A glutamate flanked by hydrophobic residues sits in a loop of the Clp R domain of ClpC3, a chloroplast chaperone from rice (Oryza sativa subsp. japonica). This domain is our target, and an antibody Fv is modelled against that loop and the neighbouring helices.

Target sequence: FDMFTDKAIKAIMMAQEEARRLGHHAAGSEQLLLGVIGEGTGIGAKVLRGAGLSLKAARAEVEKMAGRGPGMVPMEIKFTPAAKNVLQASQEEAHQLGHNYVGSEHLLLGLLREHGAALVVLKNFQADPSNIRSEVIRMISD

Starting Fv: VH: QVQLVQSGAEVKKPGASVKVSCKASGYTFTDFYIHWVRQAPGQGLEWMGYINPRRGTAKYNEKFRGKATMTSDTSASTAYMELSSLRSDDTAVYYCARRSLIGIGFGYWGQGTTVTVSS VL: DIVMTQSPSTLSASVGDRVTITCKASQDIRSILAWYQQKPGKAPKLLISDASTLASGVPSRFSGSGSGTEFTLTISSLQPDDFATYFCQQSGFLPFTFGQGTKLEIK

A model of the two together, with the target as the first chain:
């Protein structure tokens, strides 16, 4: 579980910066979703782009849904309980696939498991979680 | 595995300068800030500042502005801290540190570099 | 600057004791607080993140609690390996600041 790939690390760090951008004091599952999209090059990003999510459109939807935070953002931004559950689920997804690493594809699979703000964003883009999961598995198997 | 390996101990006279190195391995160096923390003998810990190796920009605790200069060399995955115009009260152990990926705080620390300033 | 104040400065206890160390912040830092253990001649080691979350590999006898301005580190059953100095740190606001430390001495 301590084997996050470089792309997964970038996605996780970008999630914190997305929360900071909106003035939030913690990064939620919706920020993790933005982080996966924003990383841009991993399987997670490619699947989400193919499902019709651009970073700009996803940012706008996250801001509309979650609003701006109170500002005065702490220098270090923690993750919400929902986001921590996603990170845990991502490790479980990697394990179930027989992987000893956690990539952006596993972050995306973890996002699909948690009934949180990230799934609401996906629903608002009419991006079907079952189709997203199938596409992740297809791309991992290639 | 993430490792931060610092340069060895230094003995300096007042007025001199010293440059401490911190070589990072096991991760992409430009993805994380390198922080510097000092600990005077028998004393607590003081945060000195950080270098952002991606941008090459530093942020300093005001107490150390003008005393410390923090830089990095991305091709060597190495952060540096130079202390100028050394005085005896600059005698301390100097640590480099990196934040944890998940959760707050410094999950990774160098072994420390002892700088002794004596006349 | 946010002042972090620990108490006590020195604590003597026996193996098996429950010990508690407190850390007070001069301003509300919510839960953006870490605890570190430091043994002589060694770098600090992260014990607790986010006021209450154990860092990887840290024994479950360690726990943290608190939010806002008051925080505690508890060792439920003191072991010989726990002899060390403990520091709290806030990283919500620059400059990051540490408490002055608590030296835990084993009787």
């Amino acid at each position: 579980f301590d084997m996050f790939t470089d792309k997964a690390i970038k996605a996780i760090m970008m999630a914190q910066e997305e929360a900071r951008r909106l003035g939030h004091h913690a990064a939620g599952s919706e920020q993790l979703l933005l982080g996966v999209i924003g990383e841009g090059t991993g399987i997670g990003a490619k699947v989400l782009r193919g499902a019709g999510l651009s970073l700009k459109a996803a940012r706008a939807e996250v801001e509309k849904m979650a609003g701006r935070g109170p500002g005065m953002v702490p220098m270090e931004i923690k993750f919400t309980p929902a986001a921590k559950n996603v990170l845990q689920a991502s490790q479980e997804e990697a394990h179930q696939l027989g992987h000893n690493y956690v990539g952006s594809e596993h972050l995306l699979l973890g996002l699909l498991r948690e009934h949180g703000a990230a799934l609401v964003v996906l629903k608002n883009f009419q991006a079907d979680p079952s189709n997203i999961r199938s596409e992740v598995i297809r791309m991992i198997s290639d | 595995q993430v490792q931060l390996v610092q340069s060895g101990a230094e003995v300096k006279k007042p007025g001199a300068s010293v440059k401490v190195s911190c070589k990072a391995s096991g991760y992409t160096f430009t993805d994380f800030y390198i922080h510097w923390v000092r600990q005077a003998p028998g004393q607590g810990l003081e945060w000195m500042g950080y270098i952002n190796p991606r941008r090459g920009t530093a942020k300093y605790n005001e107490k150390f502005r003008g005393k410390a200069t923090m830089t990095s060399d991305t091709s060597a995955s190495t952060a540096y801290m130079e202390l100028s115009s050394l005085r005896s009260d600059d005698t301390a152990v100097y640590y480099c540190a990196r934040r944890s990926l998940i959760g707050i705080g410094f999950g990774y620390w160098g072994q420390g570099t002892t700088v002794t300033v004596s006349s | 600057d946010i002042v972090m104040t620990q108490s006590p400065s020195t604590l003597s206890a026996s193996v098996g004791d429950r010990v508690t160390i407190t850390c007070k912040a001069s301003q509300d830092i919510r839960s953006i607080l870490a605890w570190y253990q430091q043994k002589p001649g060694k770098a600090p080691k992260l014990l607790i993140s986010d006021a209450s979350t154990l860092a990887s590999g840290v024994p479950s006898r360690f726990s943290g609690s608190g939010s806002g301005t008051e925080f505690t580190l508890t060792i439920s059953s003191l072991q010989p390996d726990d002899f060390a100095t403990y520091f709290c740190q806030q990283s919500g606001f620059l400059p990051f600041t540490f408490g002055q430390g608590t030296k835990l001495e084993i009787k």

Binder residues carry H: for the heavy chain or L: for the light chain, and target residues have no prefix. Numbering runs sequentially along each chain. Every structure and outcome here is computed, and none has been tested experimentally. Each mutant is built on and compared with the baseline, the best design so far.

## H:R99F

Does binding get better or worse with H:R99F?

Prediction: Much worse, most likely. In CDR-H3, H:R99 hydrogen bonds to Q16. A phenylalanine side chain cannot make that bond, which may explain the loss, although the mutant cannot be placed reliably on the target. We keep the arginine.

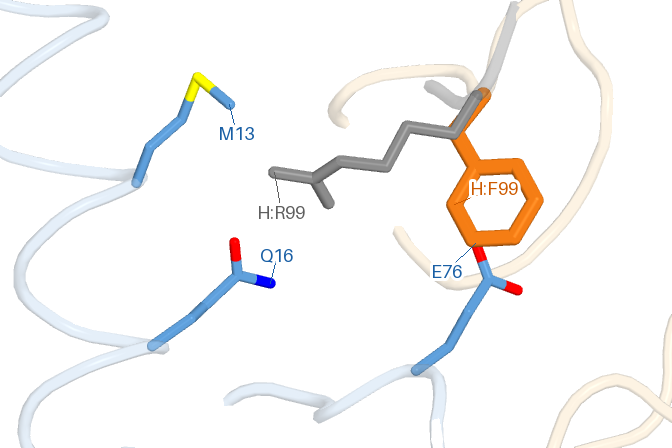
H:R99F is overlaid on the baseline pose near M13, Q16 and E76, with the old side chain gray, the new one orange and target residues blue. Throughout, dashed lines are the polar contacts of just the one model drawn; the discussion ignores those that don't recur across predictions.

## H:G105K

What effect does H:G105K have on affinity?

Prediction: Affinity decreases sharply. This CDR-H3 glycine hydrogen bonds through its backbone to E76, the loop glutamate. No dependable binding arrangement emerges with lysine, perhaps because a long side chain prevents so close an approach. Glycine stays.

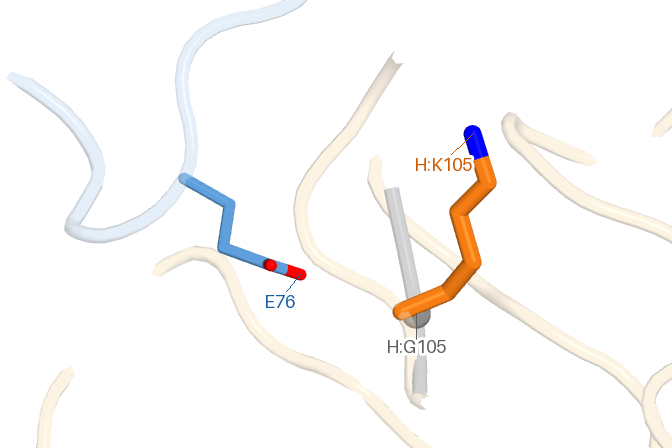
H:G105K is overlaid on the baseline pose beside E76.

## L:D50I

Does L:D50I make the antibody bind better?

Prediction: No, it binds far worse. In CDR-L2, L:D50 forms a salt bridge with K84. The mutant's placement is uncertain, but isoleucine offers that lysine no opposite charge, a plausible cause of the drop. The edit is discarded.

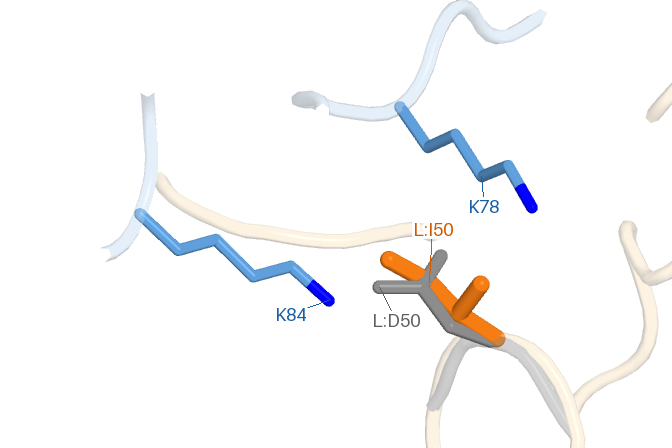
L:D50I is overlaid on the baseline pose near K78 and K84.

## H:I102S

How does H:I102S change affinity?

Prediction: It probably lowers it greatly. H:I102, in CDR-H3, rests against the hydrophobic F4 and L87. Small, polar serine would presumably cover them poorly, though there is no trustworthy structure of the mutant complex to check. The starting design remains the baseline.

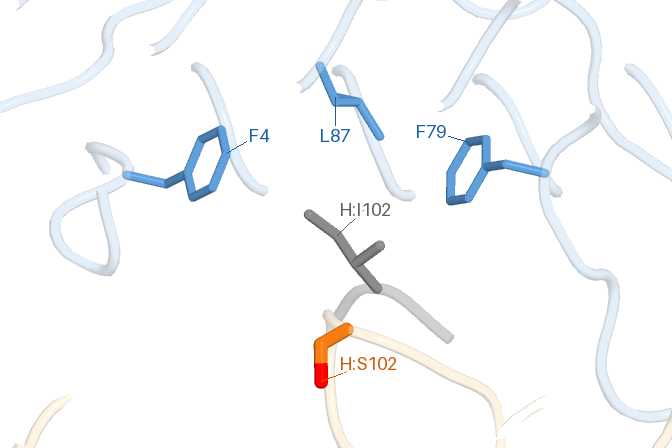
H:I102S is overlaid on the baseline pose near F4, F79 and L87.

## H:Y33R

Would the antibody bind better or worse after H:Y33R?

Prediction: Far better. The CDR-H1 tyrosine has no consistent contact with the target, and the arginine only grazes M75. These contacts do not explain so large a gain. H:Y33R joins the baseline.

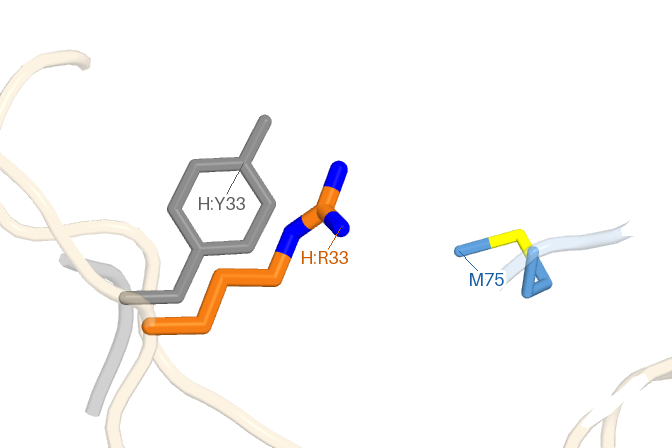
H:Y33R is shown with the target's M75.

## H:Y50K

Is binding stronger or weaker with H:Y50K?

Prediction: Much weaker, most likely. At this CDR-H2 position, tyrosine and lysine both just brush M75, so target contacts leave the result unexplained. The aromatic ring might support the antibody's own loops, but that is conjecture. We keep the tyrosine.

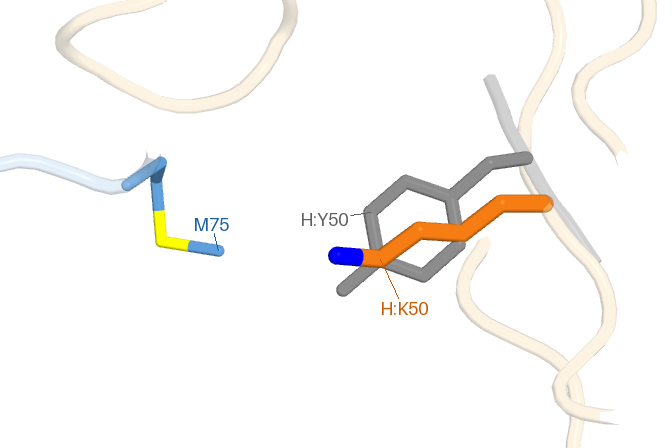
H:Y50K is shown with the target's M75.

## H:I104L

What does H:I104L do to affinity?

Prediction: Affinity decreases. In CDR-H3, isoleucine lies against E76, while leucine also reaches I77 and K78. Elsewhere, H:R33 and H:Y50 settle onto M75, and L:D50 gains a salt bridge to K78.

However, H:G105 and L:S91 lose their backbone hydrogen bonds to E76, and L:S91 stops packing against it. Moving the side chain's branch point seems to shift the interface, at a cost around E76 that the added contacts do not repay. Isoleucine stays.

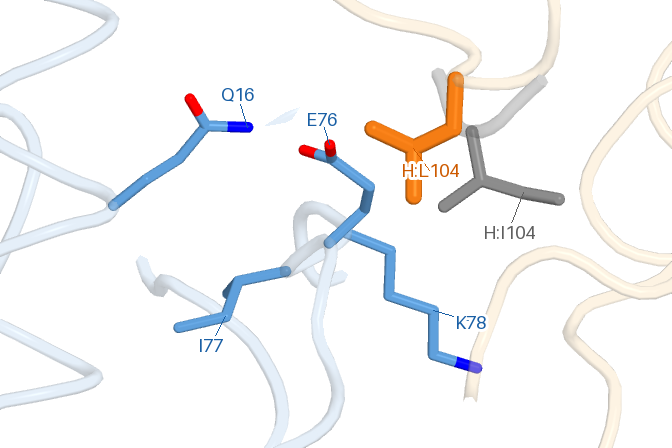
H:I104L is shown with Q16, E76, I77 and K78.

## L:G92F

Does L:G92F improve binding?

Prediction: Yes, binding goes up. This CDR-L3 glycine makes a backbone-to-backbone hydrogen bond with M75. Phenylalanine preserves it and adds packing against P74, while L:R30 loses its hydrogen bond to H25. Aromatic rings often sit well against proline, and the new packing plausibly outweighs the lost bond. L:G92F is carried forward alongside H:Y33R.

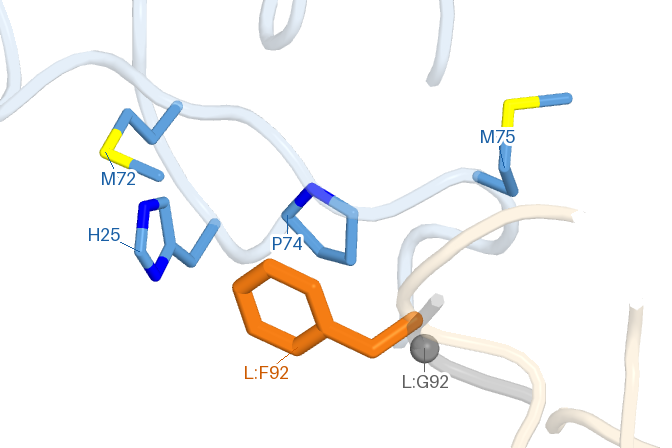
L:G92F is shown with H25, M72, P74 and M75.

## H:I102Y

How does affinity respond to H:I102Y?

Prediction: It probably falls. Tyrosine retains the isoleucine's contacts with F4 and L87 and adds F79, so lost packing is no obvious explanation. Its bulk or its hydroxyl may suit this hydrophobic patch poorly. Together with the serine result, this suggests a preference for a medium-sized, nonpolar side chain. The baseline is unchanged.

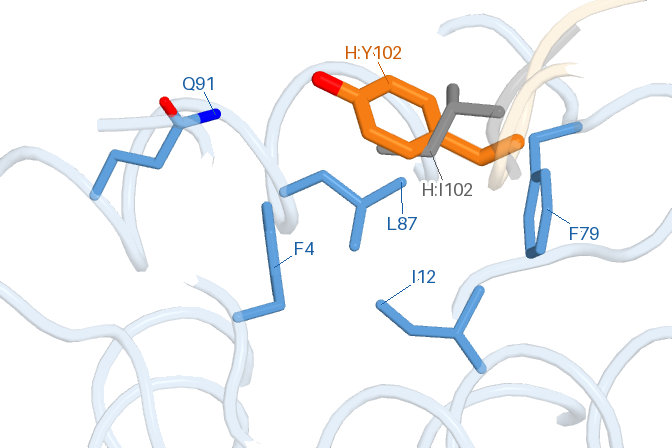
H:I102Y is shown with F4, I12, F79, L87 and Q91.

## L:F92M

Would binding be better or worse after L:F92M?

Prediction: Neither, it should be similar. Like phenylalanine, methionine lies against P74 and keeps the backbone bond to M75. The hydrogen bond from L:R30 to H25 also returns. Covering the proline apparently does not require an aromatic ring. With no clear gain, L:F92 stays.

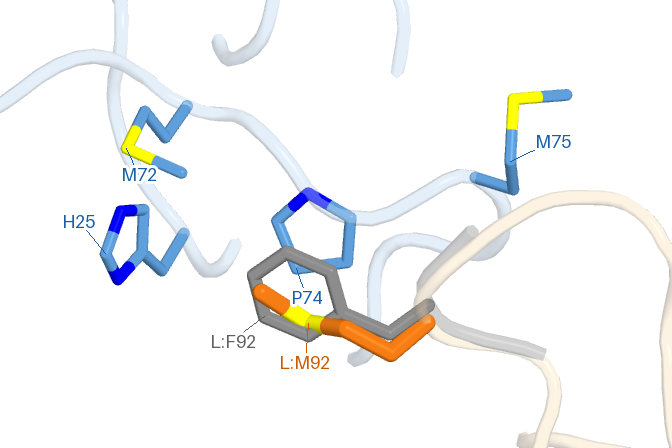
L:F92M is shown with H25, M72, P74 and M75.

## H:D31F

Does binding get worse or better with H:D31F?

Prediction: Better, most likely. The CDR-H1 aspartate only skims I9 and M13, whereas phenylalanine presses against D6 and I9. In the light chain, L:I32 gains contact with K78, and L:F92 with H25. The benefit may come from covering the hydrophobic I9, from removing a negative charge near D6, or from those more distant adjustments. H:D31F joins the baseline.

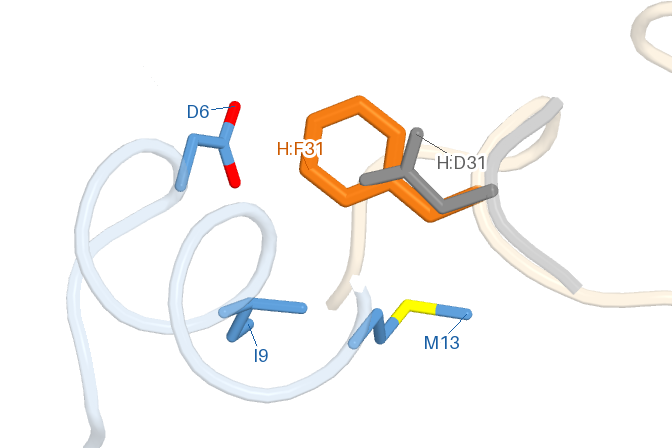
H:D31F is shown with D6, I9 and M13.

## L:F92Y

What is the effect of L:F92Y on affinity?

Prediction: There is no discernible effect. In the current baseline, L:F92 touches H25, M72 and P74. Tyrosine keeps the P74 contact and the backbone bond to M75, but exchanges the other packing for a hydrogen bond to the M72 backbone. The trade appears roughly even, and we keep phenylalanine.

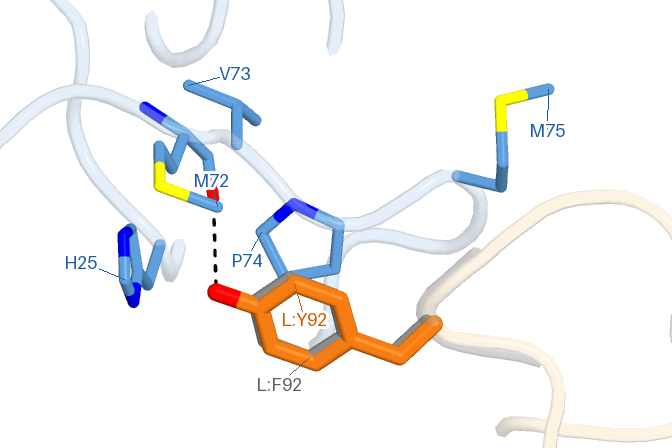
L:F92Y is shown with H25, M72, V73, P74 and M75.

## L:D50E

Does L:D50E tighten binding?

Prediction: No, binding stays about the same. Both acids lie against K78 and form a salt bridge with K84. With glutamate, H:I104 loses contact with K78 and L:F92 with H25, at no evident net cost. Set beside the isoleucine mutant, this suggests that negative charge matters more here than exact length. Aspartate stays.

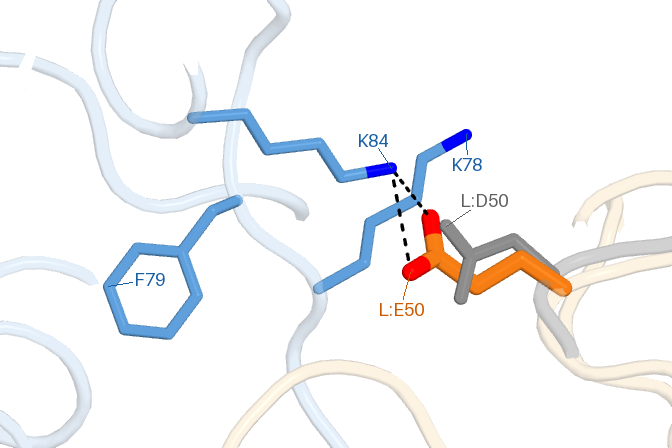
L:D50E is shown with K78, F79 and K84.

## L:I32L

How does L:I32L change affinity for the target?

Prediction: It probably lowers it. At this CDR-L1 position, both isomers touch P74 and K78. Elsewhere, L:F96 gains contact with E76 and L:F92 loses contact with H25. That same loss is tolerated in other mutants, so the contacts do not clearly explain the decline. Isoleucine's shape may simply fit better, and it stays.

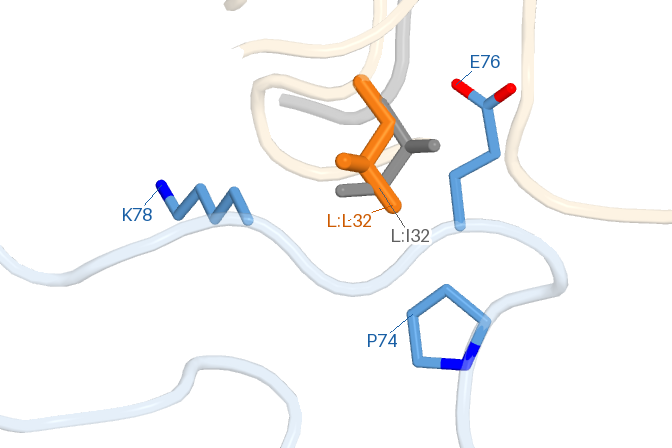
L:I32L is shown with P74, E76 and K78.

## What does this target want?

The best design overall is H:D31F/H:Y33R/L:G92F. It has a confidently modelled interface and is predicted to bind far better than the starting Fv.

Final Fv: VH: QVQLVQSGAEVKKPGASVKVSCKASGYTFTFFRIHWVRQAPGQGLEWMGYINPRRGTAKYNEKFRGKATMTSDTSASTAYMELSSLRSDDTAVYYCARRSLIGIGFGYWGQGTTVTVSS VL: DIVMTQSPSTLSASVGDRVTITCKASQDIRSILAWYQQKPGKAPKLLISDASTLASGVPSRFSGSGSGTEFTLTISSLQPDDFATYFCQQSFFLPFTFGQGTKLEIK

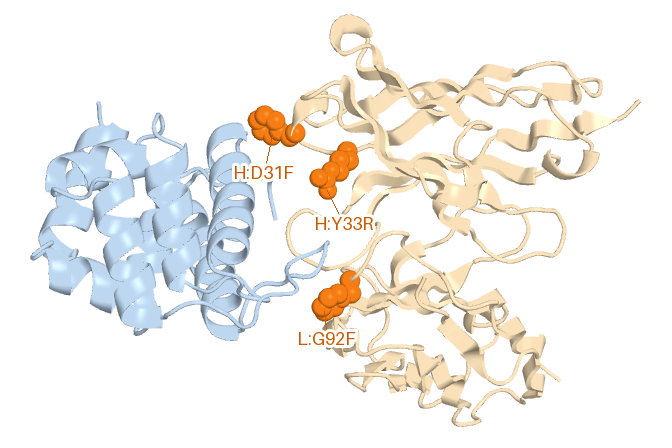
The whole final complex is shown with the target pale blue, the binder pale orange and the side chains changed by H:D31F/H:Y33R/L:G92F as orange spheres.

Along the target's loop, the predictions favor preserving backbone hydrogen bonds: H:G105 and L:S91 to E76, and L:F92 to M75. They also favor a sizeable side chain over P74, where L:F92, L:M92 and L:Y92 fare similarly. L:L94 and L:F96 lie against M75, although no mutant tests them.

On the helical side, the predictions favor hydrophobic cover, with H:I102 against F4 and L87, and H:F31 against D6 and I9. The untested H:F32 and H:L101 extend that surface. The favored polar partners are H:R99 for Q16 and an acid, L:D50 or L:E50, for K84. Near M75, H:R33 and H:Y50 are strongly preferred over the alternatives tried, for reasons their contacts do not reveal.

The predictions argue against replacing those polar partners with hydrophobic residues, putting lysine at H:G105 or H:Y50, or exchanging H:I102 for serine or tyrosine. Even leucine in place of H:I104 or L:I32 lowers predicted affinity. Extra contact alone is not enough, and the favored designs add packing while leaving the hydrogen bonds to E76 intact.